A phenylalanine on one strand of lipoate–protein ligase from Treponema sp. J25 lay between two helices of a 67-residue minibinder, in contact with both. All structures and binding effects described here were computed, and none was measured in a laboratory.

Target: MFMIFSFVGKKENTKLIRGTVELTLDGCIKHIQIRGDFFIYPEDALEYIEKSLEGSSLSDVARRFSWALEECGAEALGINGEALQIILQEAFHSQDKPAKEGR

Starting binder: DRERREIIRRFFSDLFRELQRVDGEQAREIVPRKEREMLERLGRLDPEDRREVRRVFRRIADFFADR

Folding the sequences together gives this model.
Amino acid sequence: MFMIFSFVGKKENTKLIRGTVELTLDGCIKHIQIRGDFFIYPEDALEYIEKSLEGSSLSDVARRFSWALEECGAEALGINGEALQIILQEAFHSQDKPAKEGR
Amino acid sequence: DRERREIIRRFFSDLFRELQRVDGEQAREIVPRKEREMLERLGRLDPEDRREVRRVFRRIADFFADR
């Protein structure tokens, strides 16, 4: 059983960041698609970053995003790992937790 | 060849770090100046590398020209 949800947000010094994420039952990223008005150079680095985030918990996203940028020699404007992590965590916590489980 | 690409990468890395801390008004001064500086410093780029450098700078300018 996997959880899939959309995220959208904008933080200080970022552009709009949006996408979809699929989490395993353990809360780790199985798949993520990151879109938005930011600029990542070189342009193919975004796919590398998305792949590098697979297996991460949402609390590890900030560090893994930054590491992935350095690993592939990429640079980013309008997006950073800390902002992405916060946006993902906010979207996750805004999911209506199953009321049956919450009771 | 590989040396030039590494110099280009390092230059953009430094530029992106500087641009993280500025707004669009500051970027309008910084970006054109850095483009001239880079092209003058690297003067003998082959046409493909020069075109790529200009393309990246255009993308940066567009980023800061957000309406």

That phenylalanine, F39, shared the target's site with Y41 and L77, the acidic E43 and E75, and the loop residues K15 and G78. The binder met them with helices 1 and 3 and served as the first working design.

## Trial 1: R9H and F63Y

The R9H, F63Y variant was predicted to perform better than the working design, and both edits were carried forward. In helix 1, H9 still lay against target Y41 and added P42, but lacked arginine's hydrogen bond to the G73 backbone. In helix 3, Y63 retained its backbone bond to target K15 and gained a bond to the G78 backbone, plausibly through its hydroxyl, while losing F38. Binder S13 stopped bonding to target E75. Neither edit could be credited alone.

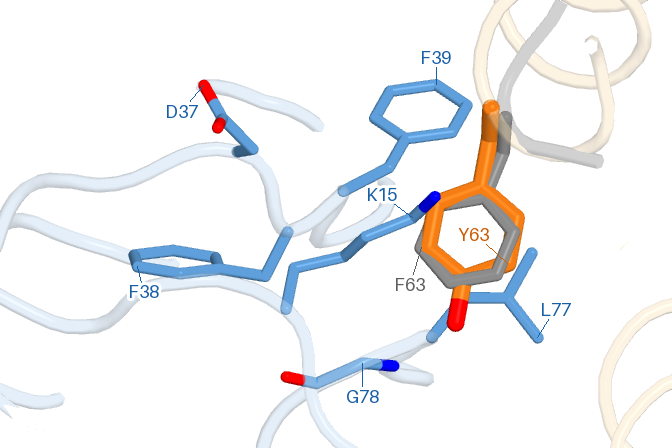
F63Y near target K15, L77 and G78, with the old side chain gray, the new one orange and target residues blue. Here and below, any dashes link polar atoms that lie close in one sampled model; only those that persist from model to model count as bonds in the text.

## Trial 2: H9V and I60L

After H9V and I60L, the modelled binder held on about as tightly as the working design, which was retained. The smaller V9 only grazed target Y41 and lost P42, while L60 rested on F39 as isoleucine had. Binder R55 lost its salt bridge to target E43, but binder S13 and F64 gained contacts with E75 and L77, perhaps compensating.

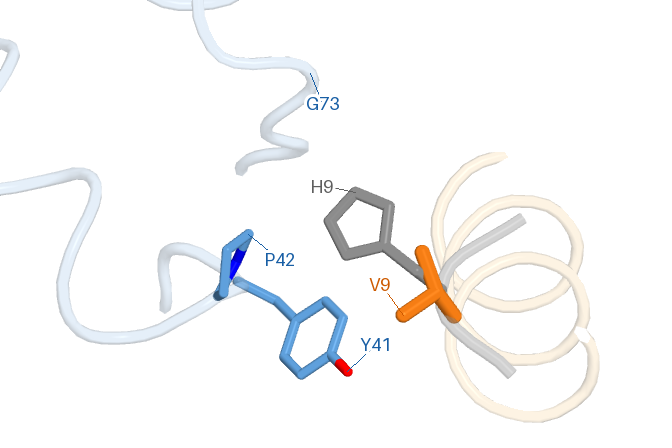
H9V near target Y41, P42 and G73.

## Trial 3: F16R

F16R was flagged for a large predicted loss of affinity and was dropped. In helix 1, F16 had pressed against target F39, Y41, E75 and L77. The variant had no reliable pose, but a charged group probably suited this mostly nonpolar patch poorly.

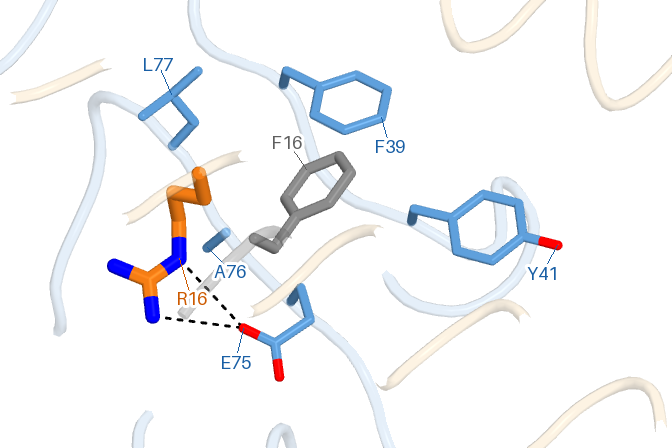
F16R among target F39, Y41, E75 and L77.

## Trial 4: Y63D

With Y63D, predicted binding was far weaker, and tyrosine stayed. No dependable pose emerged. A short, charged aspartate presumably could not replace the ring's packing against target K15, L77 and G78.

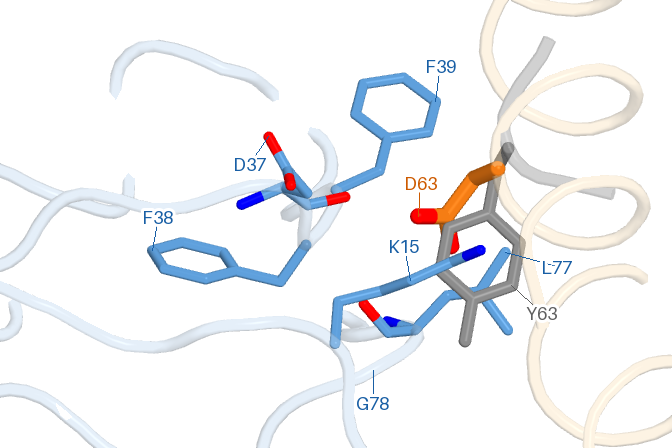
Y63D laid onto the earlier design's pose, near target K15, L77 and G78.

## Trial 5: Q20D

Q20D seemed to hurt computed binding severely and was discarded. Binder Q20, in helix 1, had hydrogen-bonded to the backbone of target A76. The variant's placement was uncertain, but aspartate is shorter, lacks a side-chain donor and might have been repelled by target E75.

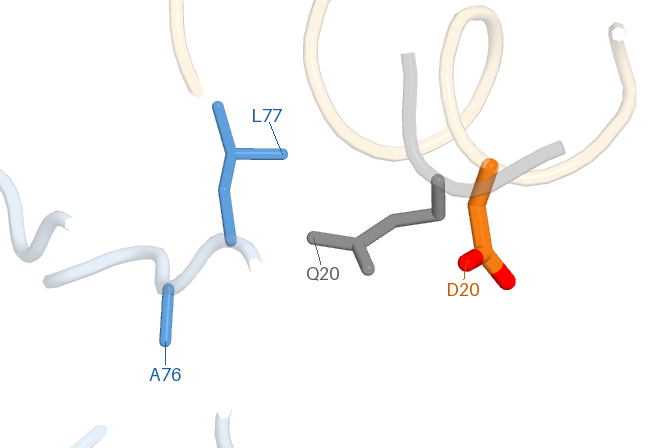
Q20D beside target A76 and L77.

## Trial 6: Y63W

The Y63W variant was predicted to perform far worse than the working design and was not kept. Its binding mode was unresolved. Aromatic character was apparently insufficient: tryptophan may have been too bulky beside target K15 and L77, and it lacks tyrosine's hydroxyl.

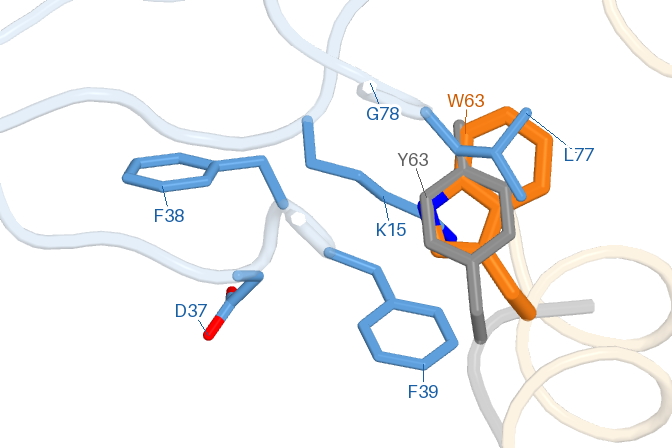
Y63W near target K15, L77 and G78.

## Trial 7: V56T

After V56T, the binder was expected to hold on more loosely, so valine remained. Both side chains touched target F39 and Y41 from helix 3, so contacts alone did not explain the loss. Threonine resembles valine in shape, which suggested a cost for placing a hydroxyl against those rings.

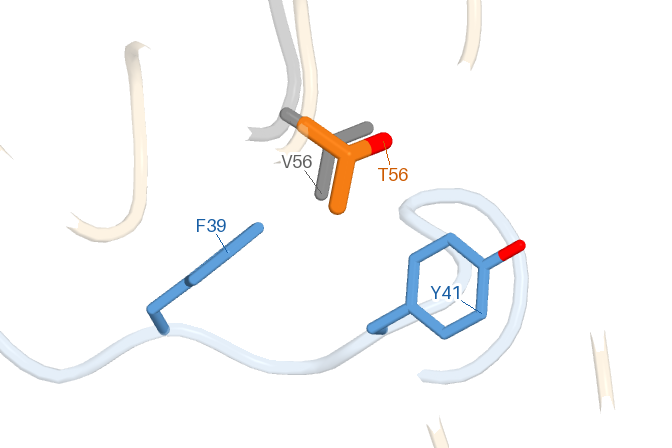
V56T beside target F39 and Y41.

## Trial 8: E52I and Y63R

E52I with Y63R drew a flag for a large predicted affinity loss, and both were dropped. Binder E52, in helix 3, had only brushed target Y41, whereas Y63 had been firmly engaged. Losing the tyrosine was the likelier cause, although the edits were not separated and no trustworthy pose was found.

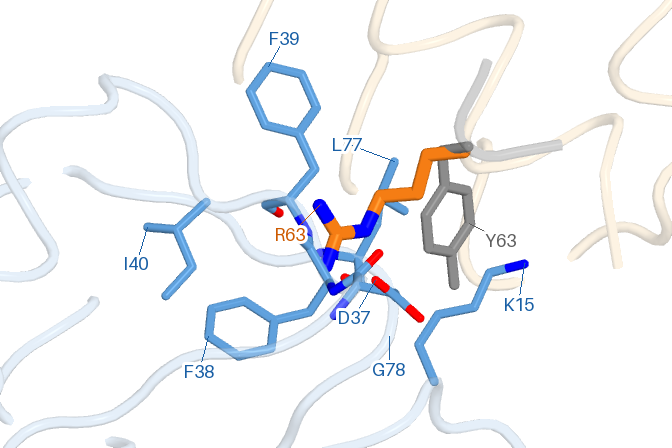
Y63R laid onto the earlier design's pose, near target K15, L77 and G78.

## Trial 9: R59H

With R59H, the binder appeared in the model to bind less tightly, and arginine was retained. In helix 3, R59 had lain on target F39 and hydrogen-bonded to the F38 backbone. H59 kept the F39 contact but bonded to E43 instead. Arginine's reach and positive charge probably fitted this acidic edge better.

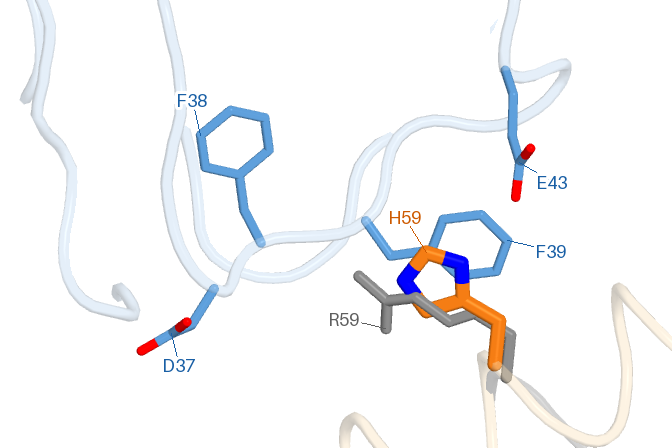
R59H near target F38, F39 and E43.

## Trial 10: F12M and Y63T

F12M with Y63T seemed very damaging to predicted binding, and neither was adopted. The pair removed the binder's rings from target Y41, which F12 met from helix 1, and from the K15, L77 and G78 patch. With no credible pose, either loss could have been responsible.

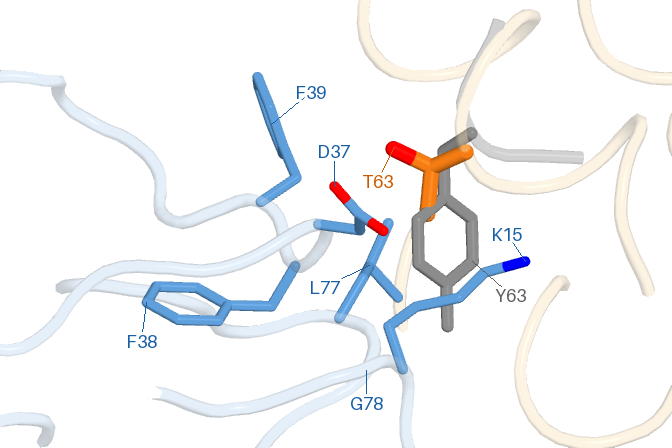
Y63T near target K15, L77 and G78.

## Trial 11: R17H and V56M

The R17H, V56M variant performed worse than the working design in the prediction and was set aside. In helix 1, R17 had formed a salt bridge with target E75, whereas H17 made no lasting contact. The longer M56 kept target F39 and Y41 and reached E43, as did binder R59, while H9 lost target P42. The broken salt bridge was a plausible but unisolated cause.

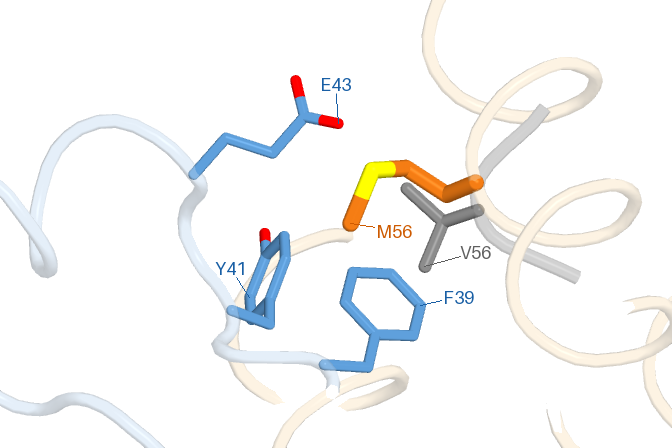
V56M beside target F39, Y41 and E43.

## Trial 12: R17L

After R17L, the modelled binder held on far more loosely, and the edit was rejected. Uncharged leucine lost both the packing and the salt bridge with target E75, and binder H9 came away from Y41 and P42. New hydrogen bonds from binder S13 to E75 and binder E52 to Y41 evidently did not compensate.

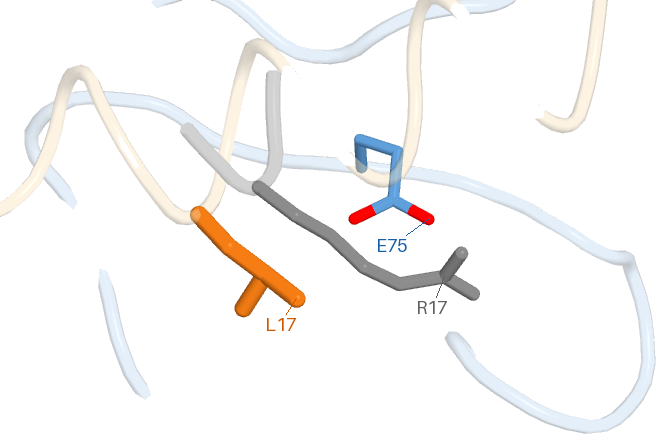
R17L beside target E75.

## Trial 13: R17K and R55N

R17K with R55N was flagged as making little difference to predicted affinity, and the working design stood. K17 preserved the packing and salt bridge with target E75, supporting a role for a long cationic side chain there. In helix 3, N55 gave up arginine's salt bridge to target E43, which appeared dispensable in this combination. Binder S13 also bonded to E75, and H9 lost target P42.

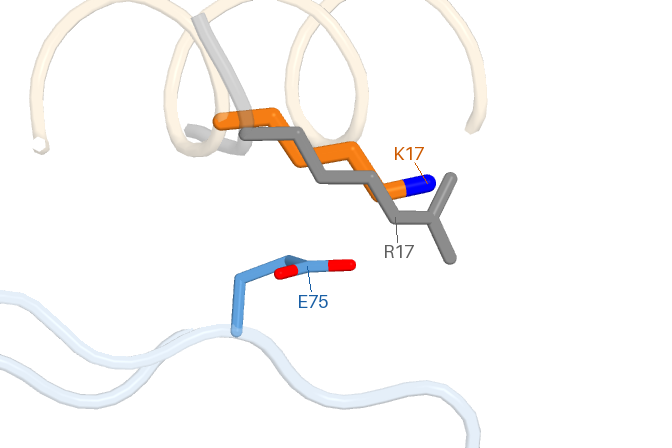
R17K beside target E75.

## Trial 14: R59F

With R59F, computed binding was far weaker, and the edit was abandoned. The variant could not be placed reliably. Phenylalanine might pack against target F39, but it offers neither arginine's hydrogen bond to the F38 backbone nor a charge to complement E43.

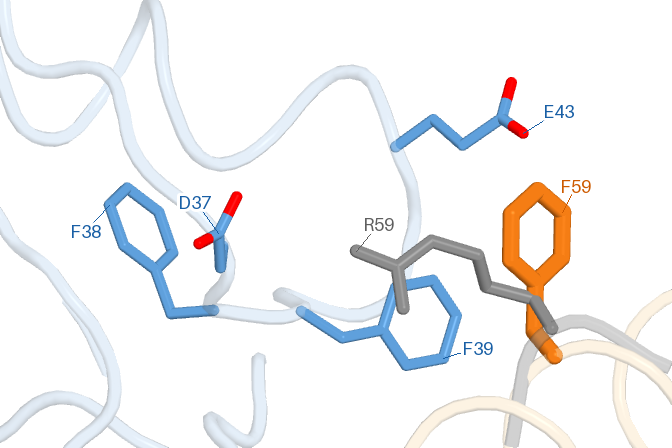
R59F near target F38, F39 and E43.

## Trial 15: F16V

F16V seemed to help predicted binding greatly and was carried forward. V16 kept target F39, E75 and L77 and exchanged Y41 for A76. Binder Q20 gained a hydrogen bond to target E75, and binder Y63 and F64 gained F39 and L77, respectively, although V56 lost F39. A smaller side chain that remained nonpolar may have let both helices settle more snugly.

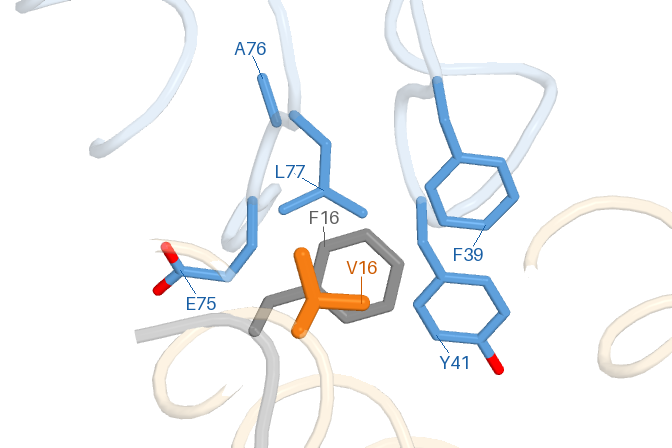
F16V among target F39, Y41, E75, A76 and L77.

## Trial 16: V56S and F64L

The V56S, F64L variant was predicted to perform far worse than the new working design and was discarded. S56 still touched target Y41, but L64, in helix 3, lost phenylalanine's contact with L77. Binder V16 lost target A76, and Q20 lost its bond to E75. Both edits reduced nonpolar surface, and either could have loosened the fit.

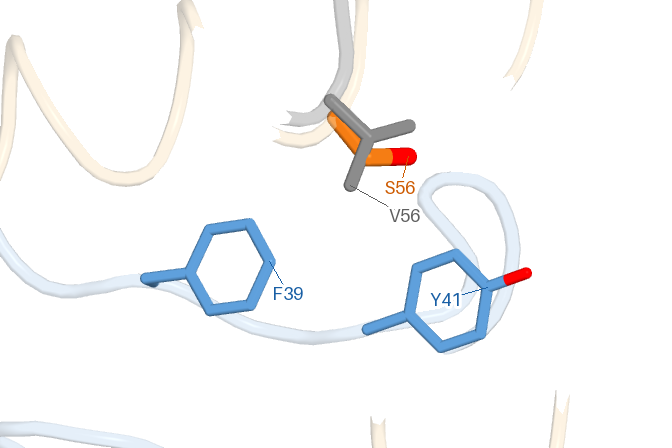
V56S near target F39 and Y41.

## Trial 17: R44G

After R44G, the binder was expected to hold on about as tightly as the working design, which stayed unchanged. Neither arginine nor glycine at this binder loop position made sustained contact with the target, consistent with the neutral result.

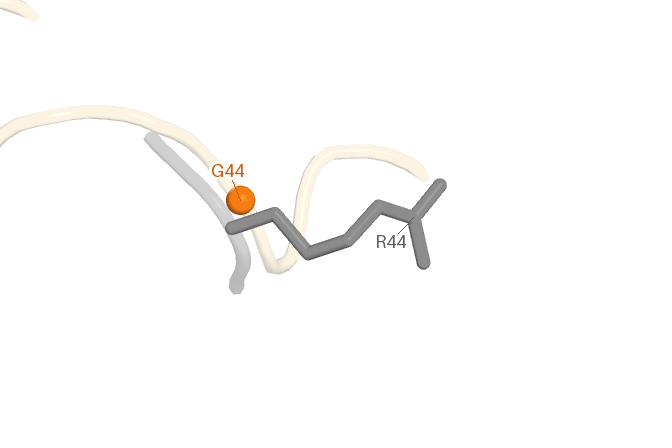
R44G, with no target residue close enough to be drawn.

## Final design and site preferences

The best design carried R9H, F16V and F63Y. It was predicted to bind far better than the starting binder, with a confidently modelled interface.

Final binder: DRERREIIHRFFSDLVRELQRVDGEQAREIVPRKEREMLERLGRLDPEDRREVRRVFRRIADYFADR

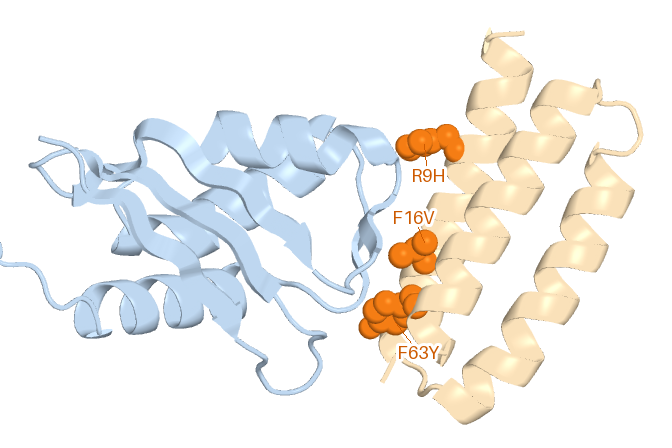
The final complex, with the target pale blue, the binder pale orange and side chains that differ from the start as orange spheres.

The predictions favored nonpolar coverage of target F39, Y41 and L77, bordered by polar contacts. Binder position 16 did best with compact valine, less well with phenylalanine and poorly with arginine. At binder position 63, they favored tyrosine, which packed across the site and bonded to the target backbone at K15 and G78. Valine was preferred at binder position 56, and F12, L19, I60 and F64 completed the nonpolar face, although their individual contributions were not isolated.

Around that face, the predictions favored binder arginine or lysine at 17 for target E75, glutamine at 20 for the A76 backbone, and arginine at 59 for F39 and E43. Binder position 44 tolerated change, as did 9, 55 and 60 in paired edits. They argued against aspartate at 20 or 63, tryptophan at 63, a hydroxyl at 56, and loss of the positive charge at 17 or 59.